# Fitting a minibinder to a polyketide cyclase

How can a small helical protein cover a surface that mixes oily side chains with charges? Burying nonpolar groups pays, but burying a charge without a partner costs energy. This site on a Paracoccus polyketide cyclase poses that problem across several strands and their neighboring loops.

Target sequence: MSPEARLVRDFWQAMNANDWAGVAERYLAHDFTGLWPQSAEIIDGRDQFVAVNGAFPGQGGWQFEVITLLSEGEQVVSDTRVTQLDLQIVARVITFHRIRNGLIAQQTEFWPDPYPVPEWRSGLLATDPQAARF

Starting binder, 63 residues: MTKEEVLERAEAILKERFEGNSERFERAKRLVEYILENFDLSPEILYIVLERWVRNLAYQQRR

The two are predicted to dock like this:
Amino acid sequence: MSPEARLVRDFWQAMNANDWAGVAERYLAHDFTGLWPQSAEIIDGRDQFVAVNGAFPGQGGWQFEVITLLSEGEQVVSDTRVTQLDLQIVARVITFHRIRNGLIAQQTEFWPDPYPVPEWRSGLLATDPQAARF
Amino acid sequence: MTKEEVLERAEAILKERFEGNSERFERAKRLVEYILENFDLSPEILYIVLERWVRNLAYQQRR
């Protein structure tokens, strides 16, 4: 396993503590950028990484399991199972990581398409866009 | 293997899984195309990740 792939594996393992500030300090470059092309959102720096991850409901219950991890040079691609079972969330995220000087300098992430509430339970449960709808 | 071959194989999976739902098919295809155009990785690596990702798109609805 390359040093770059090992760094990304350890990053995802550390995310399981749901300590976003600790993860950012240990694994992200000072000039880190995150990109979510599906919503055209940019995460500019460590502080925004911490803020956006900390805004999700269900803190302490987010789990991350790397399914596929591939590296080529300074690039790593991860396919990670993301769950929050109290909120009934199971998703996969594809993340392209660029490594620089032993830190993650950039992440571009692709989430699964969101799905509408099925007709048979429409209106039965409250919805909250901040509950990690994808 | 070329990026064109990767797109063709990913598209075949998308067509099978989203049969009859052209909106979901086209949206997923645009994301595959974006990934192929914006990351300078070998086509073999891109195919492995994309093939698994496109197969998982349909399963996200089932929980």

Every structure and change in binding here comes from calculation, not experiment. Each design mutates the parent, the best binder so far, and is compared with it.

## Helix 2 and its surroundings

Problem: What does R27H do in helix 2?

Solution: Predicted affinity increases, and this design becomes the parent. Arg27 forms a salt bridge with target Asp113. The shorter histidine hydrogen-bonds to target Gln38 and rests against Asp113, Pro114 and Phe134. The binder's Arg24 takes over the bridge, so the design appears to gain a fitted ring without sacrificing the charge pair.

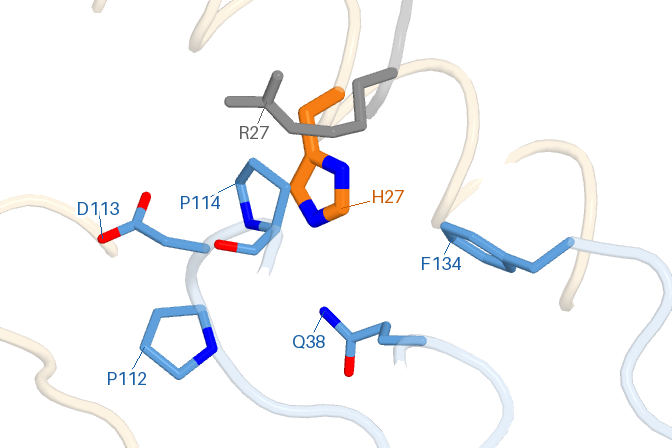
R27H (old side chain gray, new orange) is shown with target Gln38, Asp113 and Phe134 (blue). Dashes in these pictures mark polar contacts in a single prediction; the description keeps to bonds found in a majority of the models.

Problem: How does I35L/R52Q/R63M fare?

Solution: It is strongly disfavored by the calculation. In the parent, Ile35 meets target Phe96 and Phe110, Arg52 in helix 3 hydrogen-bonds to target Thr68, and terminal Arg63 touches target Phe56 and Trp111. The mutant cannot be placed reliably, so the cause is unresolved.

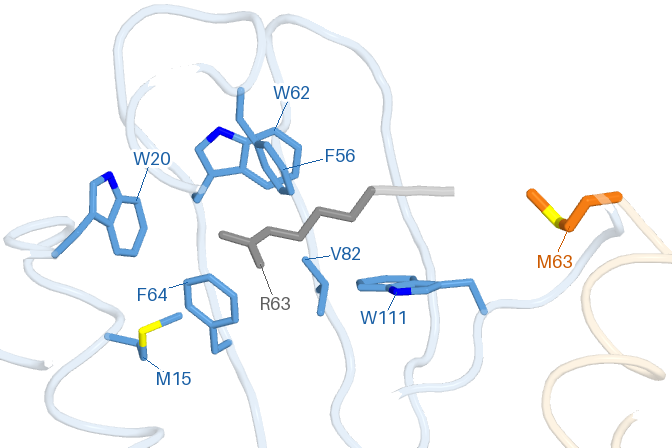
R63M is overlaid on the parent's pose near target Phe56 and Trp111.

Problem: Can helix 2 accept Y34E?

Solution: Predicted affinity decreases sharply. Tyr34 lies among target Pro37, Phe110, Ala132 and Phe134 and hydrogen-bonds to the Ala132 backbone. Glutamate keeps only the Phe134 contact, and the binder's His27 loses its hydrogen bond. A carboxylate probably suits this nonpolar niche poorly.

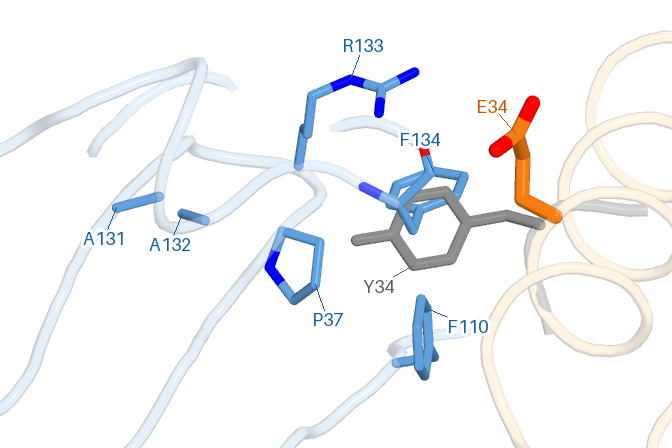
Y34E is shown with target Pro37, Phe110, Ala132 and Phe134.

Problem: What follows from R24K/H27Y/F39L?

Solution: The design scores far below the parent. Lys24 loses the salt bridge to target Asp113, Tyr27 preserves histidine's contacts, and Leu39, in the loop after helix 2, keeps target Phe96 and Phe110 but loses Thr108. The broken bridge is a plausible but untested cause.

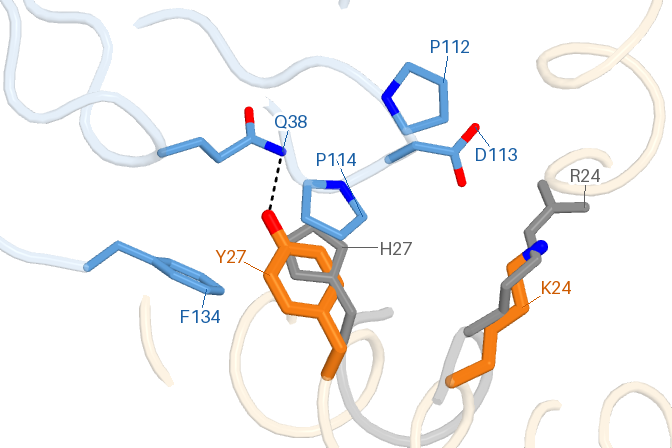
H27Y and R24K are shown with target Gln38, Asp113 and Phe134.

Problem: What about the neutral mutation Y34Q?

Solution: It is predicted to be harmful, though less so than glutamate. Gln34 retains the hydrogen bond to target Ala132 but leaves Pro37 and Phe110, and the binder's His27 again loses its bond. This suggests that the ring matters beyond the hydrogen bond it delivers.

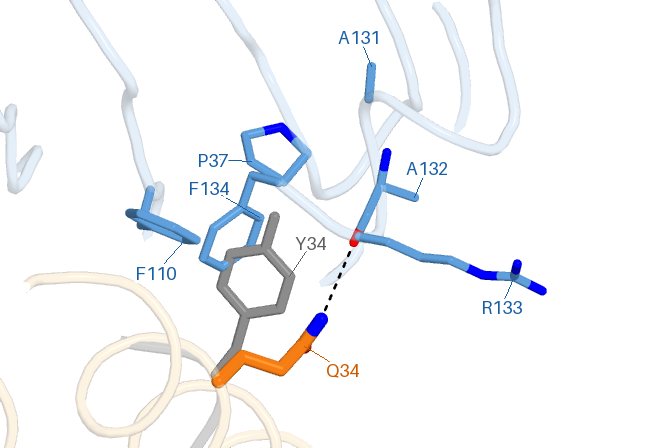
Y34Q is shown with target Pro37, Phe110 and Ala132.

Problem: How does I35Y/I48Y/L57V compare?

Solution: The calculation disfavors it heavily. The original side chains cover target Phe96 and Phe110 (from position 35), Leu70 (from 48) and Pro112 (from 57). The tyrosines may crowd the interface, but without a trustworthy model that remains a guess.

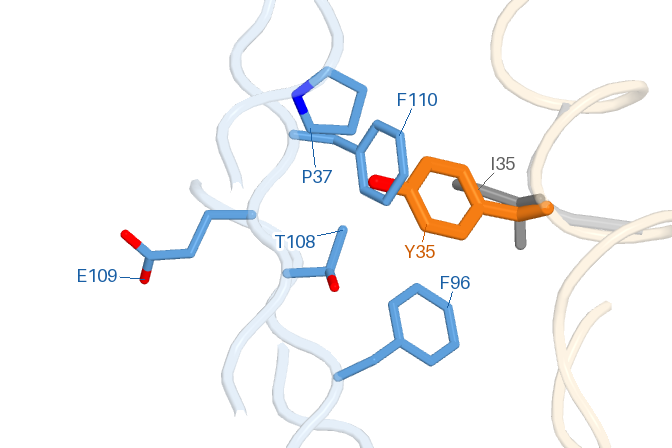
I35Y is overlaid on the parent's pose beside target Phe96 and Phe110.

## Around the loop between helices 2 and 3

Problem: What is the effect of R30K/L31V/L41F?

Solution: It is favored by the calculation and becomes the parent. Lys30 settles against target Phe134, which arginine only grazes, while Val31 keeps leucine's partners. Phe41 adds target Ser71 and Val76 to Glu72, Gln75, Val77 and Phe96. The binder's Trp53 also gains a hydrogen bond to the backbone of target Arg92. Broader coverage may explain the gain, but no mutation is isolated.

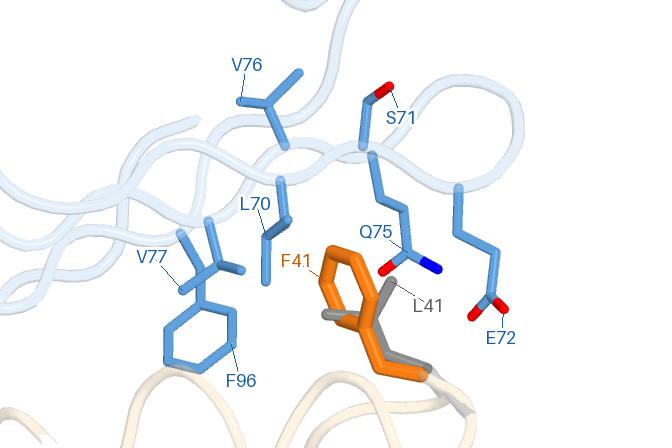
L41F is shown with target Ser71, Glu72, Val76 and Phe96.

Problem: What does K15R/F39E/V54I change?

Solution: Predicted affinity holds steady, and the parent stays. Positions 15 and 54 make no lasting target contact. Glu39 keeps target Phe96 but gives up Thr108 and Phe110, so the ring at 39 seems dispensable.

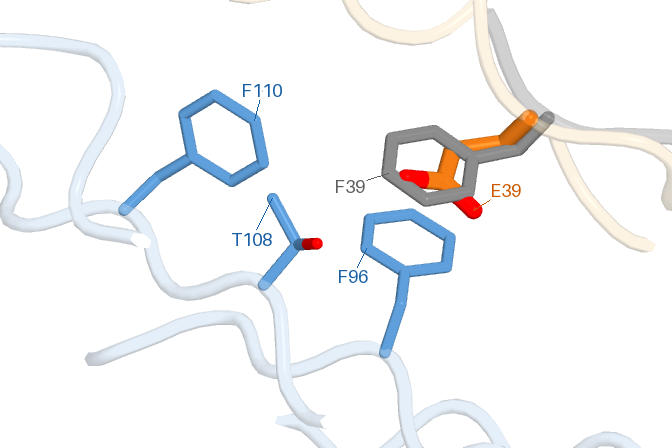
F39E is shown with target Phe96, Thr108 and Phe110.

Problem: And E19G/F39E/F41L?

Solution: The combination is predicted to be harmless but no improvement. Position 19 is off the interface, Glu39 again touches only target Phe96, and Leu41 surrenders target Ser71 and Val76. Phe41 alone therefore seems unlikely to explain the earlier gain.

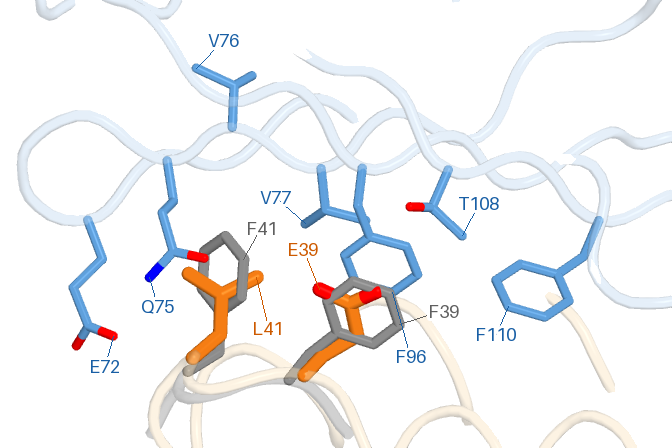
F41L and F39E are shown with target Val76, Val77 and Phe96.

Problem: Where does F39L/F41V/L57Q land?

Solution: It scores far below the parent. Leu39 loses target Thr108, the shorter Val41 loses target Ser71, Glu72 and Val76, and Gln57 still meets target Pro112. The binder's Tyr34 also loses its hydrogen bond, hinting that the disturbance spreads beyond the mutated sites.

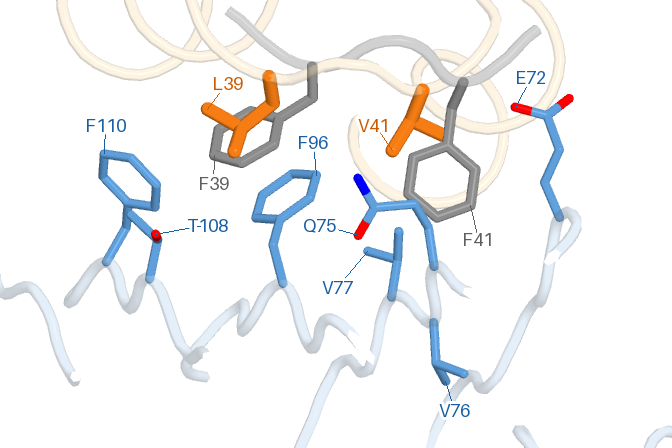
F41V and F39L are shown with target Glu72, Val77 and Phe96.

Problem: What happens with F39L/R52Q/W53I?

Solution: Predicted affinity drops steeply. Leu39 touches only target Phe96, and Gln52 loses the hydrogen bond to target Thr68. Ile53 keeps target Ile94 but, lacking tryptophan's reach and ring NH, loses Arg92 and Pro112. Any of these could contribute.

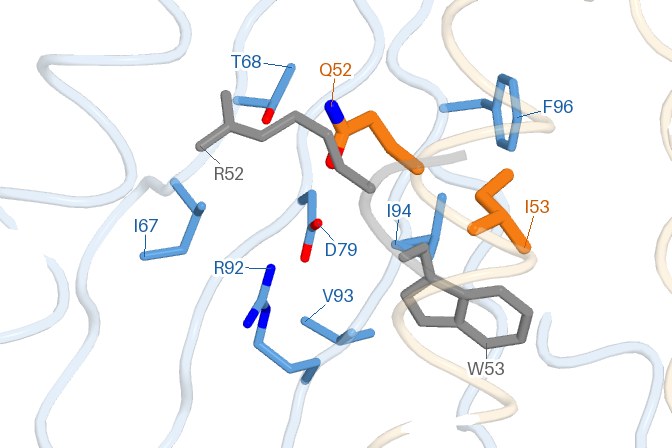
W53I and R52Q are shown with target Thr68, Arg92 and Ile94.

Problem: How does the calculation treat F41L/N56G/R62A?

Solution: It scores level with the parent, which is kept. Leu41 again covers less than phenylalanine, Gly56 nearly loses asparagine's contact with target Arg92, and position 62 has no stable partner. These contacts appear expendable.

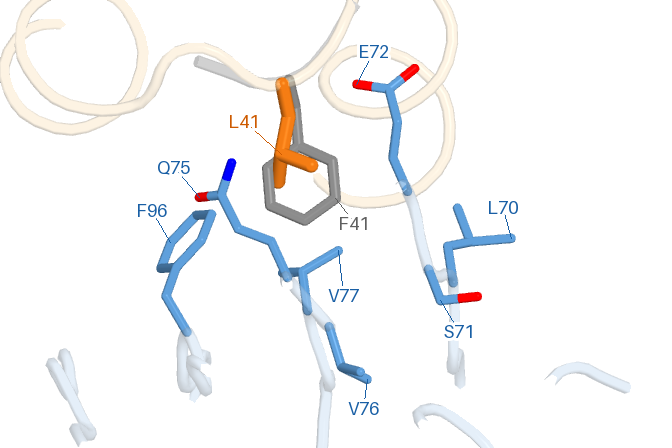
F41L is shown with target Ser71, Val76 and Val77.

Problem: What does Y34E/F41Y/N56G do?

Solution: It is predicted to be harmful. Glu34 forfeits tyrosine's hydrogen bond and most of its packing. Tyr41 hydrogen-bonds to the backbone of target Val76 but leaves Ser71 and Glu72, while Gly56 only brushes target Arg92. Y34E, harmful alone, is the leading suspect.

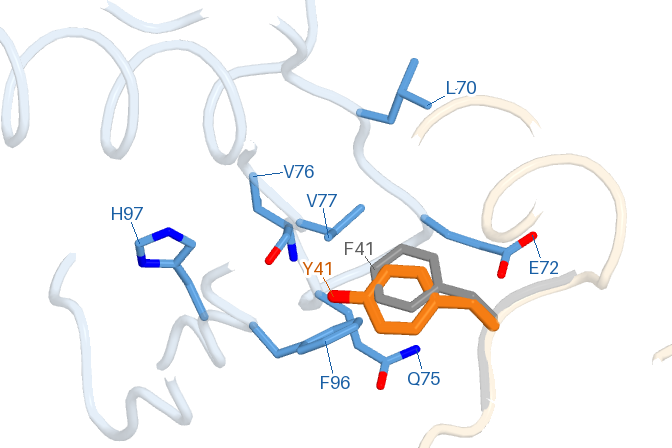
F41Y is shown with target Glu72, Val76 and Phe96.

## Helix 3 and the flanking contacts

Problem: Does F39E/I48T/V49I shift the balance?

Solution: Predicted affinity is essentially unchanged, so the parent stays. Glu39 keeps only target Phe96, and Thr48 still meets target Leu70. Val49 touches target Val77 alone; isoleucine adds Thr68 and Asp79, polar partners that may offer little to a hydrocarbon.

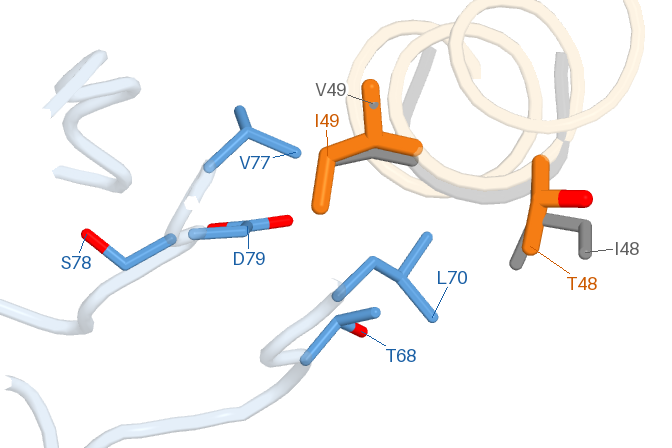
V49I and I48T are shown with target Thr68, Leu70, Val77 and Asp79.

Problem: How about H27K/F39K/F41Y?

Solution: The calculation disfavors it. Lys27 loses all of histidine's contacts, Lys39 hydrogen-bonds to target Thr108 but leaves Phe110, and Tyr41 again bonds to target Val76. The binder's Tyr34 and Trp53 lose their hydrogen bonds, and these losses may outweigh the new bonds.

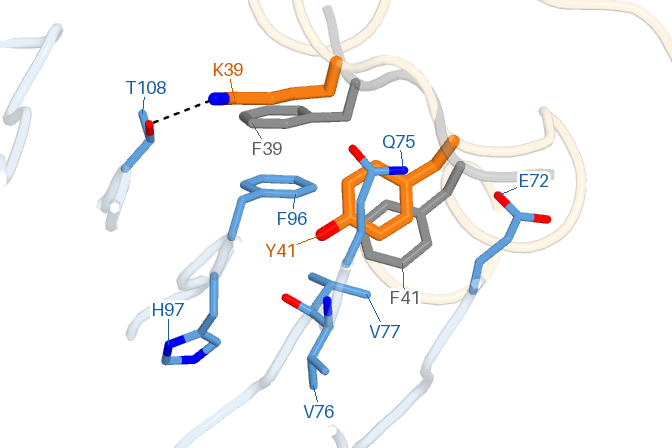
F41Y and F39K are shown with target Val76, Phe96 and Thr108.

Problem: What comes of F39Q/V49I/A58P?

Solution: It scores about even, leaving the parent in place. Gln39 retains only target Phe96, and Ile49 again adds target Thr68 and Asp79. Pro58, beyond helix 3, reaches target Val90, Ala91 and Arg92, which alanine does not. Extra contacts need not bring a net predicted gain.

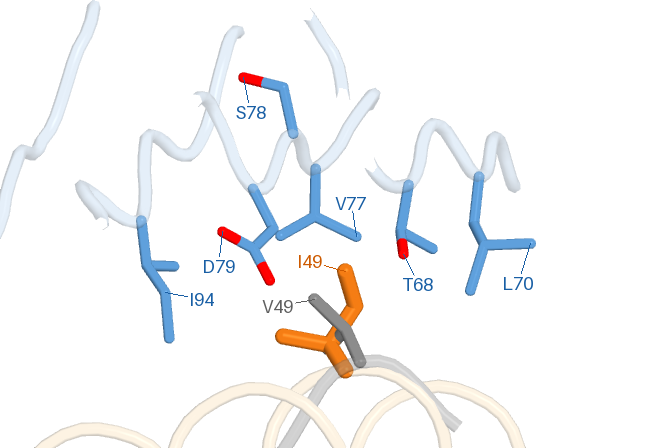
V49I is shown with target Thr68, Val77 and Asp79.

Problem: What is the outcome of A28L/F39E/V49L?

Solution: Predicted affinity increases, making this the parent. Leu28 reaches target Pro112, where alanine has no steady contact. Glu39 stays beside target Phe96 and now forms a salt bridge with Arg98. Leu49 extends from target Val77 to nonpolar Ile94 and Phe96. Since earlier Glu39 designs are neutral, the added leucine packing plausibly contributes, though the credit cannot be divided.

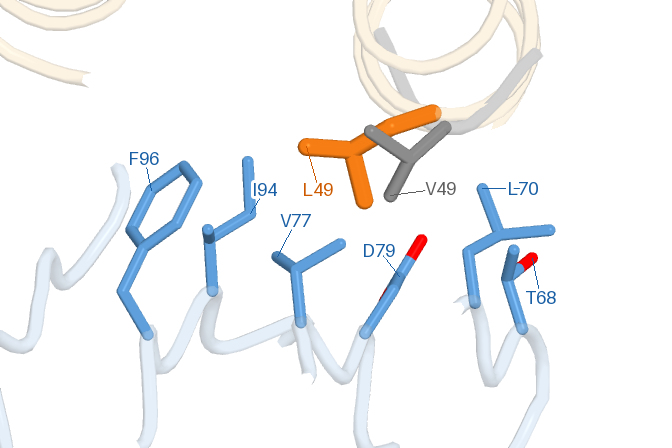
V49L is shown with target Val77, Ile94 and Phe96.

Problem: Does Q61P matter in the binder's tail?

Solution: It is predicted to be harmless, with no gain, and is not kept. Gln61 has no stable partner and proline merely skims target Asp113, consistent with a peripheral position.

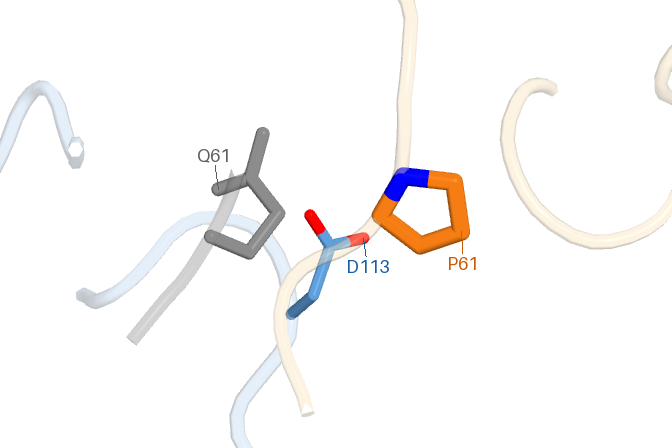
Q61P is shown near target Asp113, with the old binder overlaid on the new pose.

Problem: How does L28W/I45P/R52S fare?

Solution: The design scores below the parent. Trp28 keeps target Pro112 and adds Asp113, while Ser52 swaps the hydrogen bond to target Thr68 for one to Arg92. Pro45 loosens isoleucine's hold on target Leu70 and Glu72. Proline may distort helix 3, since the binder's Ile48 and Leu49 also lose contacts.

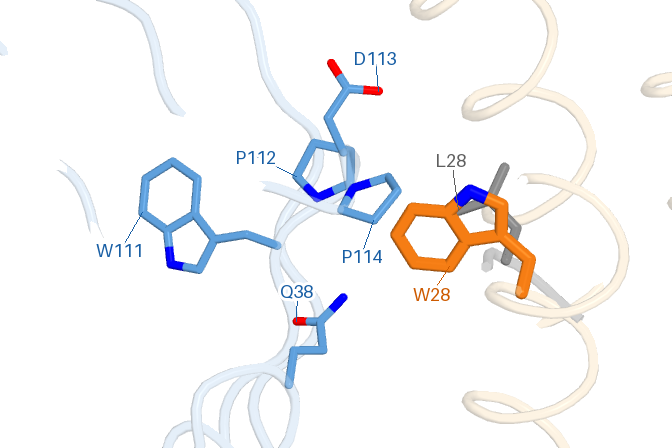
L28W is shown with target Pro112 and Asp113.

## What this target wants

The best design carries R27H/A28L/R30K/L31V/F39E/L41F/V49L and scores far above the start, with a confidently modelled interface.

Final sequence: MTKEEVLERAEAILKERFEGNSERFEHLKKVVEYILENEDFSPEILYILLERWVRNLAYQQRR

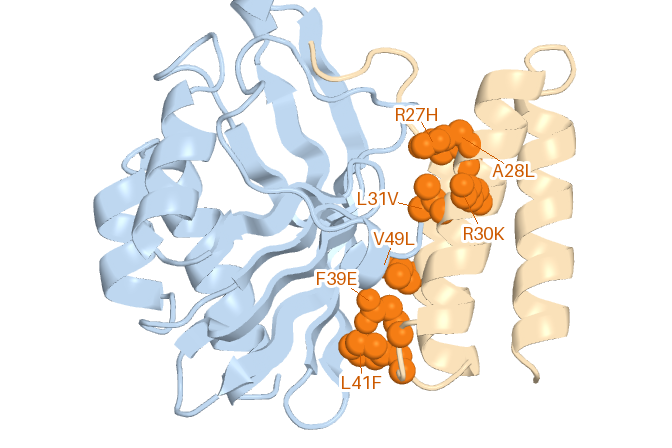
The final complex shows the target in pale blue, the binder in pale orange and the changed side chains as orange spheres.

The predictions most clearly favor two binder rings, each tested alone. Tyr34 combines packing against target Pro37 and Phe110 with a hydrogen bond to the Ala132 backbone. His27 fits beside target Gln38 and Phe134, leaving the binder's Arg24 to pair with target Asp113.

Less directly, they favor nonpolar cover for target Val77, Ile94 and Phe96, supplied by the binder's Ile35, Leu49 and phenylalanine or leucine at 41. Binder Ile45 covers target Leu70, Leu28 meets target Pro112, and Arg52 and Trp53 hydrogen-bond to target Thr68 and Arg92, respectively. Binder position 39 tolerates glutamine or glutamate, and the latter can pair with target Arg98.

The calculations argue against replacing Tyr34 with glutamate or glutamine. Changes at binder positions 35, 45, 52 or 53, leucine at 39, and valine or tyrosine at 41 also warrant caution, although they appear only in disfavored combinations where no single cause is established.